Student: The target is small ribosomal subunit protein bS6 from Bartonella quintana.

Target sequence: MALYEHIFLARQDIAPQQVDELLSLYKSVIEAHGGKVGRVENWGLRPLAYRIRKNRKAYYVLINIDAPATAIAEVERQMHINEDILRYMTVRVEKHEKEKSAMFSRLDRNGHIGLDEERSRSSRRQREDVIEGVEL

Starting nanobody, numbered sequentially along the chain: EVQLVESGGGLVQPGRSLTLSCAASGFTVGDYAMGWYRQAPGKQRELVAAIFDALTYYADSVKGRFTISRDNAKNSIYLQMNSLRPEDTALYYCARDPSVSYPGGDTVWGQGTQVTVSS

This is the structural model for those sequences.
């Protein structure tokens, strides 16, 4: 059993209810392997930094998970072959924060960047203009 | 052929800074999650930072000190390491498709660049 933060990106042209169905599916997979899902942050439809498979936006969903590694492996395997999932990533954490994910930086409301309203980096005053070619 | 080549490692004093670079070939870095791992002698390889679309991840031990970034024009990613400590001494690897729960899947590794922080 270990603690994880997981984020997945779903393609832009599905309905919000379909995103909820995806979340329910993967929650069931985690629970079937002896895990449980904690806090869920549904960030809704947001711009991508780069286009993925012709999508310029995606639904972003972040999930706190307490589960055996086998549960994570099976969720990632199923997401890998699901055409509605554009990308996903799981990281192991030592504790789940009560408020917002401490392990994945979110874009600020505007900031990002640049462009996009959010900026997630660890810049001091502003970011990201420091490395050209990075778009947020 | 897919390749990742790290550079920029070296010996530095505690408190100083160093920038690691990773040049990719055979694929476009913007199309993948990319990350930096490190492995200290006698320890397991650990994910230090990752960049995933517009989001970034940092291990707790480096948060606030290290910054990952991506330059699509040079097809490269970077790790800016500030306020270096002796415990940051490790062989640093660039990776495509990092995963903490499913290592050895489709992750592509570079050969590593050594960082040594010592007086």
């Amino acid at each position: 059993m270990a603690l994880y933060e997981h984020i997945f990106l779903a393609r832009q042209d599905i309905a919000p209810q379909q995103v909820d169905e995806l979340l329910s599916l993967y929650k069931s997979v985690i629970e079937a392997h002896g895990g449980k899902v904690g806090r869920v942050e549904n960030w809704g439809l947001r711009p991508l930094a780069y286009r993925i498979r012709k999508n310029r936006k995606a639904y972003y969903v972040l999930i706190n998970i307490d589960a055996p590694a086998t549960a994570i492996a099976e969720v990632e395997r199923q997401m890998h072959i699901n055409e509605d999932i554009l990308r996903y990533m799981t990281v192991r954490v030592e504790k789940h924060e009560k408020e917002k994910s401490a392990m994945f930086s979110r874009l600020d409301r505007n900031g990002h960047i640049g462009l996009d309203e959010e900026r997630s980096r660890s810049s001091r005053r502003q970011r990201e203009d420091v490395i050209e070619g990075v778009e947020l | 052929e897919v390749q990742l080549v790290e550079s920029g490692g070296g010996l530095v004093q505690p408190g100083r800074s160093l920038t690691l670079s990773c040049a990719a070939s055979g694929f476009t870095v913007g199309d993948y999650a990319m990350g930096w791992y490190r492995q200290a002698p006698g320890k397991q390889r650990e994910l230090v930072a990752a960049i995933f679309d517009a989001l970034t991840y940092y291990a707790d031990s480096v948060k606030g000190r290290f910054t990952i970034s991506r330059d699509n024009a040079k097809n490269s990613i970077y790790l800016q390491m500030n306020s270096l400590r002796p415990e940051d001494t490790a062989l640093y690897y660039c990776a495509r498709d990092p995963s903490v729960s499913y290592p050895g899947g489709d992750t592509v590794w570079g050969q590593g660049t050594q960082v040594t922080v010592s007086s």

Tutor: Every structure and binding effect discussed here is a prediction, and nothing has been measured.

Student: What does the first trial, Y57R in the binder's CDR2, do?

Tutor: The modelled interface is about as good as before. Y57 rests against target V91 and M103, whereas arginine, in a shifted pose, forms a salt bridge with target E5 and touches F104. The new charge pair may only offset the lost packing. The starting design remains the template, the best design so far.

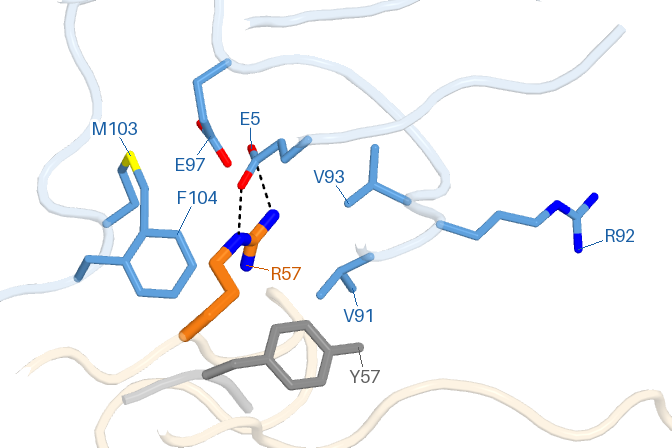
Y57R near target E5, V91 and M103, with the old side chain gray, the new one orange and target residues blue. These views use one predicted model apiece and draw its polar contacts as dashes; the description keeps to bonds found in a majority of the models.

Student: And L55Y, in the same loop?

Tutor: Predicted stability hardly changes, so the template stays. Leucine contacts target I7, W43 and Y60. Tyrosine keeps I7, reaches L62 and M89, and hydrogen-bonds to E5. The pose shifts and binder D31 loses its backbone hydrogen bond to target R87, so gains and losses may cancel.

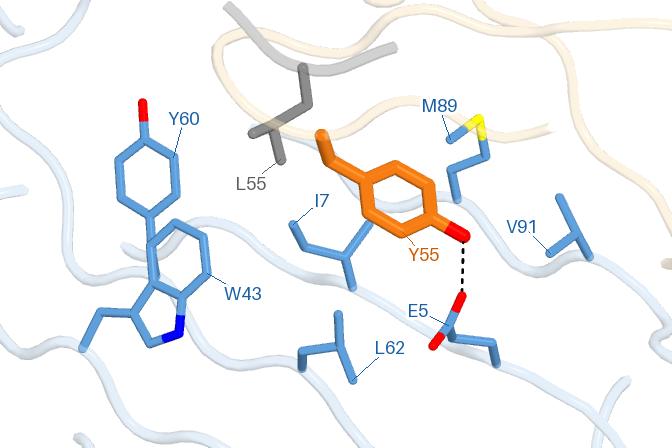
L55Y among target E5, I7, W43, Y60 and M89.

Student: What about F52L in CDR2 with S101P in CDR3?

Tutor: This pair is predicted to stabilize the complex and enters the template. The smaller L52 retains target R87 and M89 but gives up I7, L9 and Y88. Proline touches target A69, replacing serine's contact with I72 and hydrogen bond to E76. The binder repositions, bringing its Y32 against target R87 and its D106 against target H80. That fit may explain the gain, but neither mutation can be credited alone.

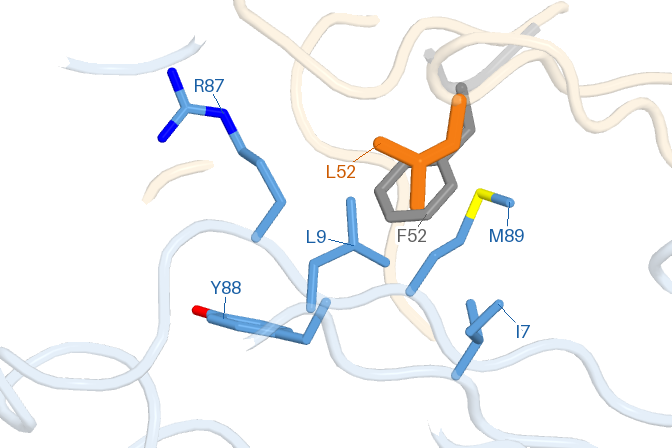
F52L beside target I7, L9, R87, Y88 and M89.

Student: How does D31W in CDR1 fare?

Tutor: It makes no appreciable difference to the modelled interface and is dropped. Tryptophan preserves the backbone hydrogen bond to target R87, lies against Y50 and bonds to the backbone of R51. Binder R70 loses target Y50 in the shifted pose, which suggests that contacts are merely redistributed.

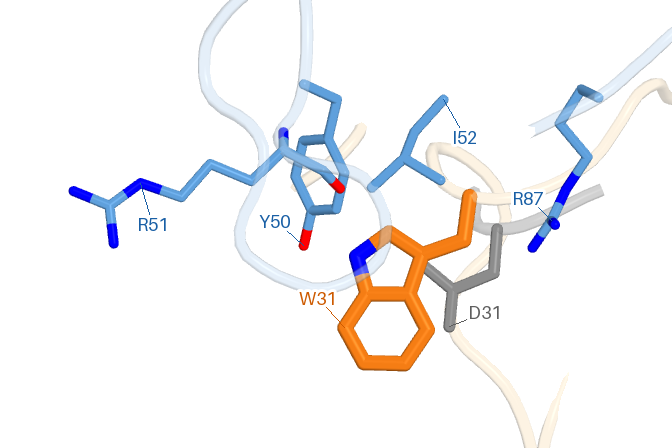
D31W with target Y50, R51 and R87.

Student: What happens with D106G in CDR3?

Tutor: The complex is predicted to be about equally stable, and the template keeps D106. Aspartate touches and hydrogen-bonds to target H80, while glycine has no lasting partner. That interaction therefore seems dispensable.

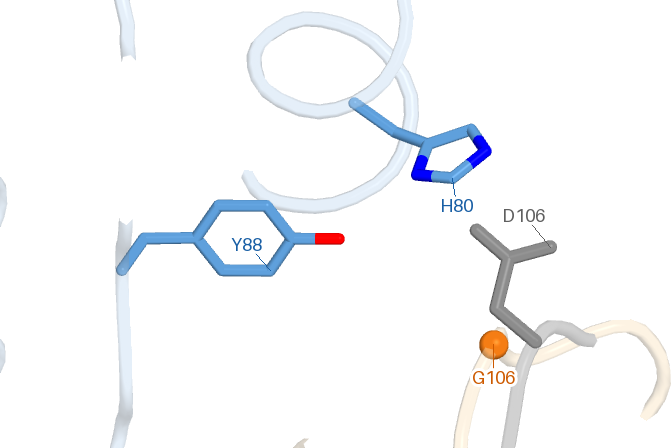
D106G near target H80 and Y88.

Student: And G30I in CDR1 together with P101G?

Tutor: The modelled interface improves slightly, and both mutations carry forward. Isoleucine packs against target Y50, which glycine only grazed. G101 exchanges proline's contact with target A69 for a backbone hydrogen bond to E76, and binder Y102 gains one to the same residue. Added hydrophobic contact or a more flexible loop could be responsible.

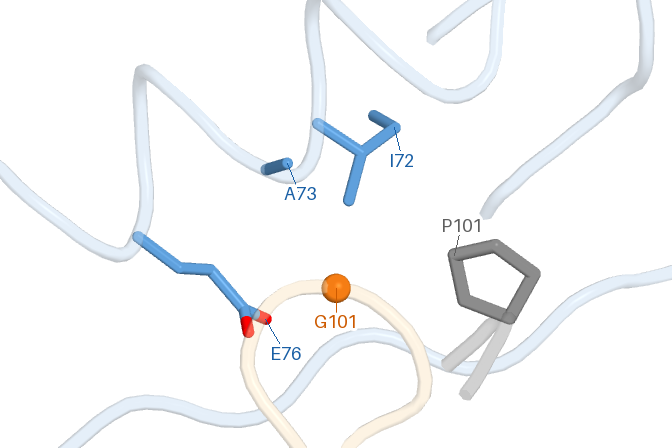
P101G near target I72, A73 and E76, with the old binder laid onto the new pose.

Student: What follows from S99N and G101F, both in CDR3?

Tutor: They are predicted to destabilize the complex greatly, so neither is kept. In the template, S99 hydrogen-bonds to target E76 and the T90 backbone and touches M89, while binder G101 also bonds to target E76. The variant cannot be placed reliably, so its contacts offer no explanation. Crowding by the larger side chains is only a guess.

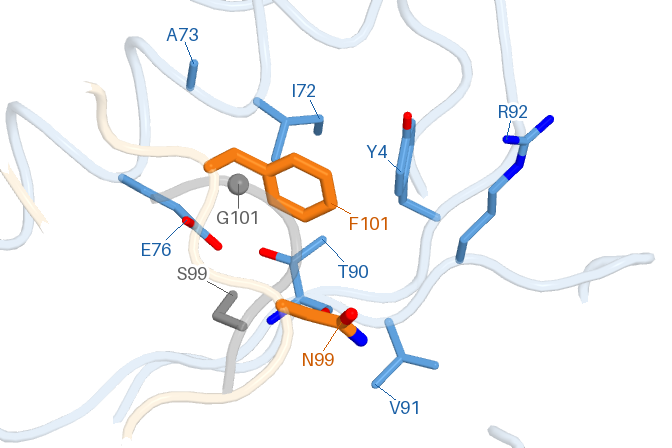
G101F and S99N with target Y4, I72, E76 and T90.

Student: What about G101L with D106S?

Tutor: The modelled interface holds level, leaving the template unchanged. Leucine meets target A69 and A73 in place of glycine's bond to E76, and serine loses aspartate's bond to target H80. New packing may compensate for lost hydrogen bonds, and binder position 101 can apparently accept some bulk when the pose adjusts.

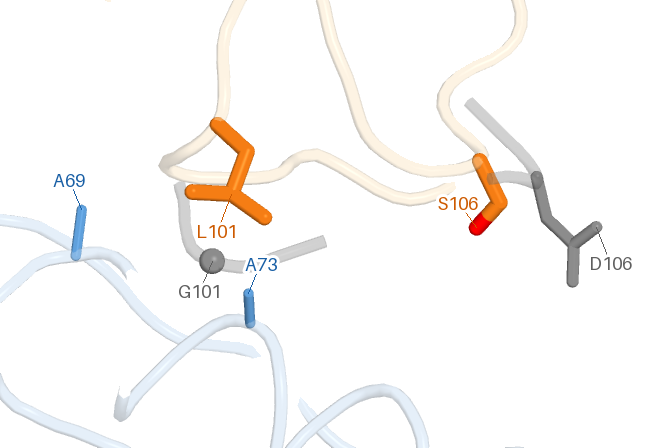
G101L and D106S with target A69 and A73, the old binder overlaid on the new pose.

Student: How do I30W in CDR1 and V100W in CDR3 do?

Tutor: The modelled interface deteriorates, and both are discarded. W30 contacts target Y50, as isoleucine does. V100 sits against target Y4, T90 and V91 and pairs backbones with T90. Tryptophan reaches target I72, E76 and R92 and still bonds to T90, but loses V91 and the backbone pairing. Binder S99 also loses target E76 and M89. The large ring may displace CDR3, though the trial does not separate the mutations.

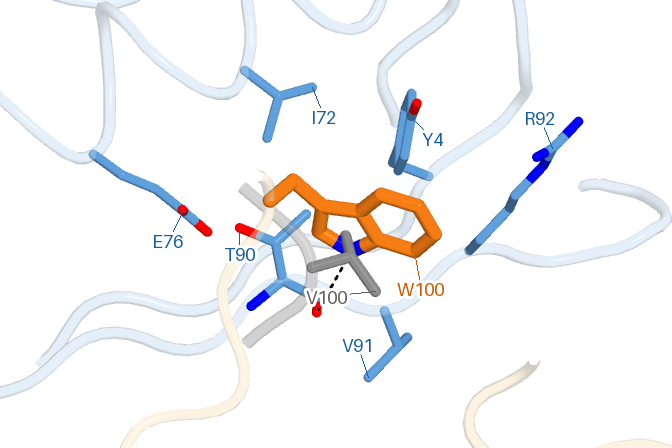
V100W among target Y4, I72, E76, T90 and R92.

Student: And Y57L combined with V100H?

Tutor: This combination is predicted to destabilize the complex, so the template stands. Leucine keeps tyrosine's contacts with target V91 and M103 and adds M89. Histidine keeps valine's packing partners but bonds to the backbone of target R92 instead of T90. Elsewhere, binder L55 loses target W43 and Y60, and binder D53 its bond to target Y60. These losses may outweigh the gains, with either mutation to blame.

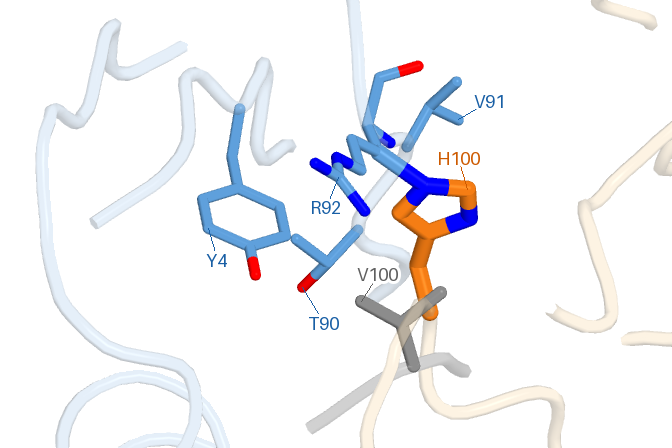
V100H beside target Y4, T90, V91 and R92.

Student: What does L55Y do on the current template?

Tutor: Here it is predicted to stabilize the complex, and it is adopted. Tyrosine again hydrogen-bonds to target E5 and packs against I7 and M89, giving up leucine's packing with W43, Y60 and R106. This time its backbone also bonds to target Y60, and binder D31 keeps its bond to target R87. The mutation's value appears to depend on the surrounding design.

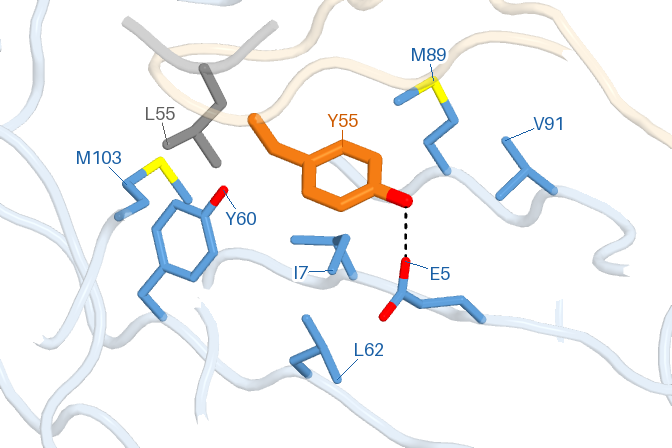
L55Y with target E5, I7, Y60 and M89.

Student: What about A33W in CDR1?

Tutor: The modelled interface deteriorates, so alanine stays. Alanine touches target M89, and tryptophan extends to V91 as well. However, the pose shifts, and CDR3 loses packing with target E76 and a bond to H80. The site may lack room for so large a ring.

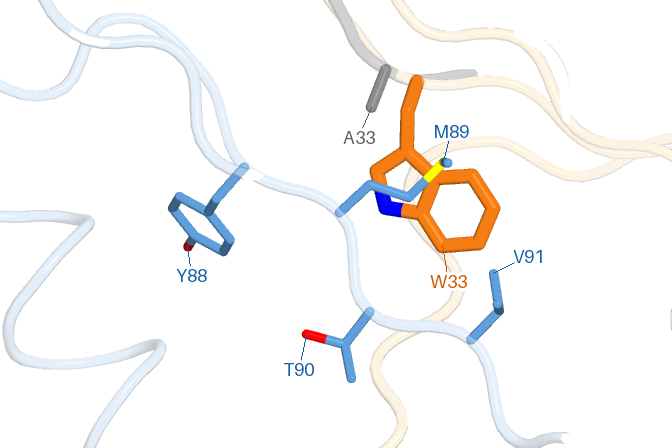
A33W next to target M89 and V91.

Student: And D53I in CDR2?

Tutor: It is predicted to destabilize the complex severely and is rejected. Aspartate nestles against target L48 and A49 and hydrogen-bonds to the A49 backbone. Isoleucine's side chain cannot make that bond and contacts target L9 and I52 instead. Binder D31 and S99 also lose their bonds to target R87 and E76, suggesting that the aspartate helps position the whole binder.

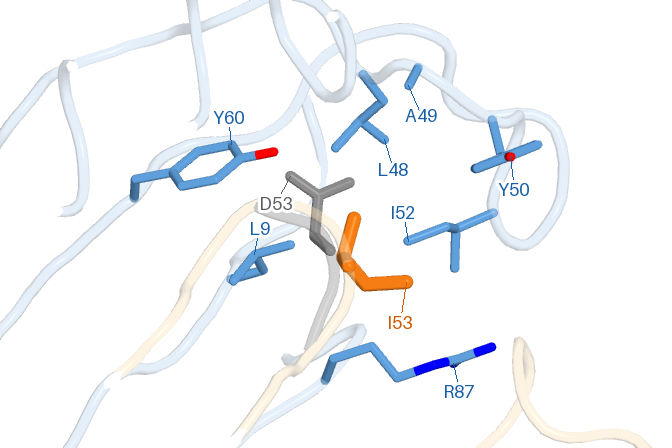
D53I among target L9, L48, A49 and I52.

Student: What comes of A54N with Y55W?

Tutor: With these two, the modelled interface deteriorates, and the template is unchanged. Asparagine, like alanine, only brushes the target. Tryptophan retains target I7 and M89 and adds V91, but loses tyrosine's bonds to E5 and Y60. Binder L52 also parts from target Y88 and M89. The larger ring may disturb its neighbours, although A54N could contribute.

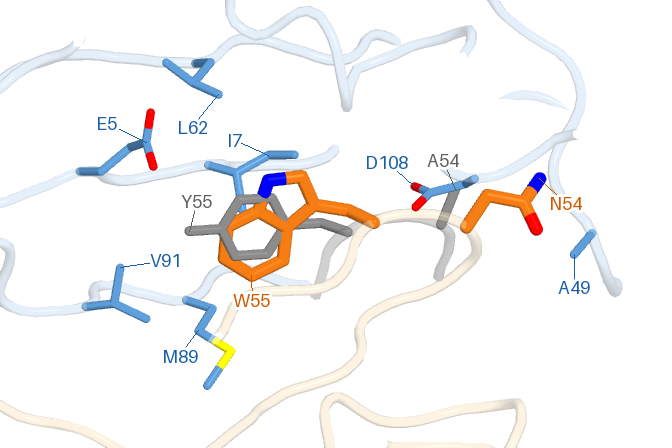
Y55W and A54N near target E5, I7, M89 and D108.

Student: How about Y55I?

Tutor: The modelled interface improves greatly, making this the new template. Isoleucine gives up the bond to target E5 but packs among I7, W43, Y60, M103, F104 and S105. In the shifted pose, binder A54 pairs backbones with target R106, and binder D31 gains a salt bridge to target R87. Since leucine is similarly hydrophobic, isoleucine's branching near the backbone may be what suits this pocket.

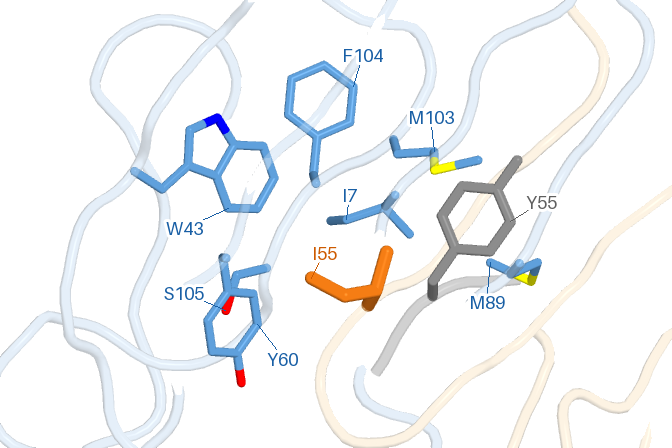
Y55I surrounded by target I7, W43, Y60, M103, F104 and S105.

Student: And D31F in CDR1?

Tutor: That mutation is predicted to destabilize the complex sharply, so aspartate stays. Phenylalanine keeps the backbone bond to target R87 and touches Y50, but cannot form the salt bridge. Binder A54 also loses target R106 and L107. D31W is neutral on a template lacking that bridge, so the charge may matter mainly in this pose.

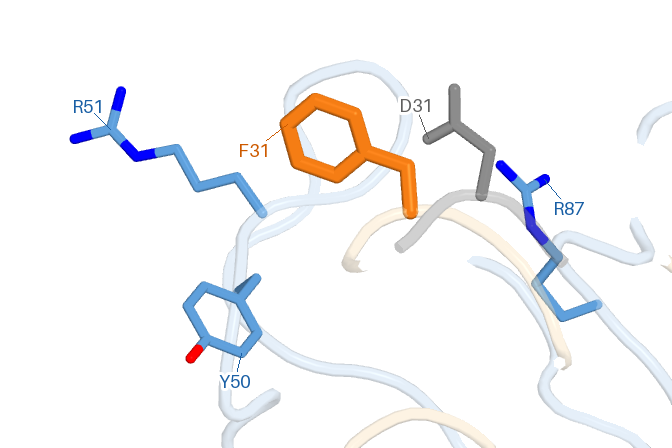
D31F beside target Y50, R51 and R87.

Student: Which design is best overall?

Tutor: The one carrying G30I, F52L, L55I and S101G, which together are predicted to stabilize the complex greatly relative to the start. Its interface is modelled with confidence.

Final sequence: EVQLVESGGGLVQPGRSLTLSCAASGFTVIDYAMGWYRQAPGKQRELVAAILDAITYYADSVKGRFTISRDNAKNSIYLQMNSLRPEDTALYYCARDPSVGYPGGDTVWGQGTQVTVSS

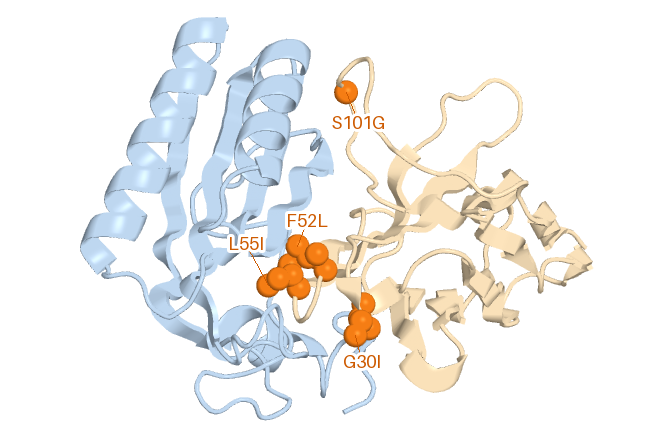
The final complex, with the target pale blue, the binder pale orange and side chains differing from the start as orange spheres.

Student: What does this target want from a binder?

Tutor: The predictions favor compact hydrophobic side chains supported by well-placed polar ones. The clearest preferences are isoleucine at binder position 55, against target I7, W43 and Y60; aspartate at 53, bonding to the target backbone at A49 and Y50; and aspartate at 31, pairing with target R87. Alanine suits position 33, beside target M89.

With less certainty, because the evidence comes from paired mutations, they favor binder I30 against target Y50, L52 against target R87 to M89, and a CDR3 in which S99 bonds to target E76, V100 covers target V91 and G101 stays flexible. Binder position 106 seems to matter little.

They argue against making position 53 hydrophobic, removing the charge at 31 once its salt bridge forms, or placing tryptophan at 33. Tryptophan at 55, rings at 100 and the S99N and G101F combination also look best avoided, though those effects are not isolated.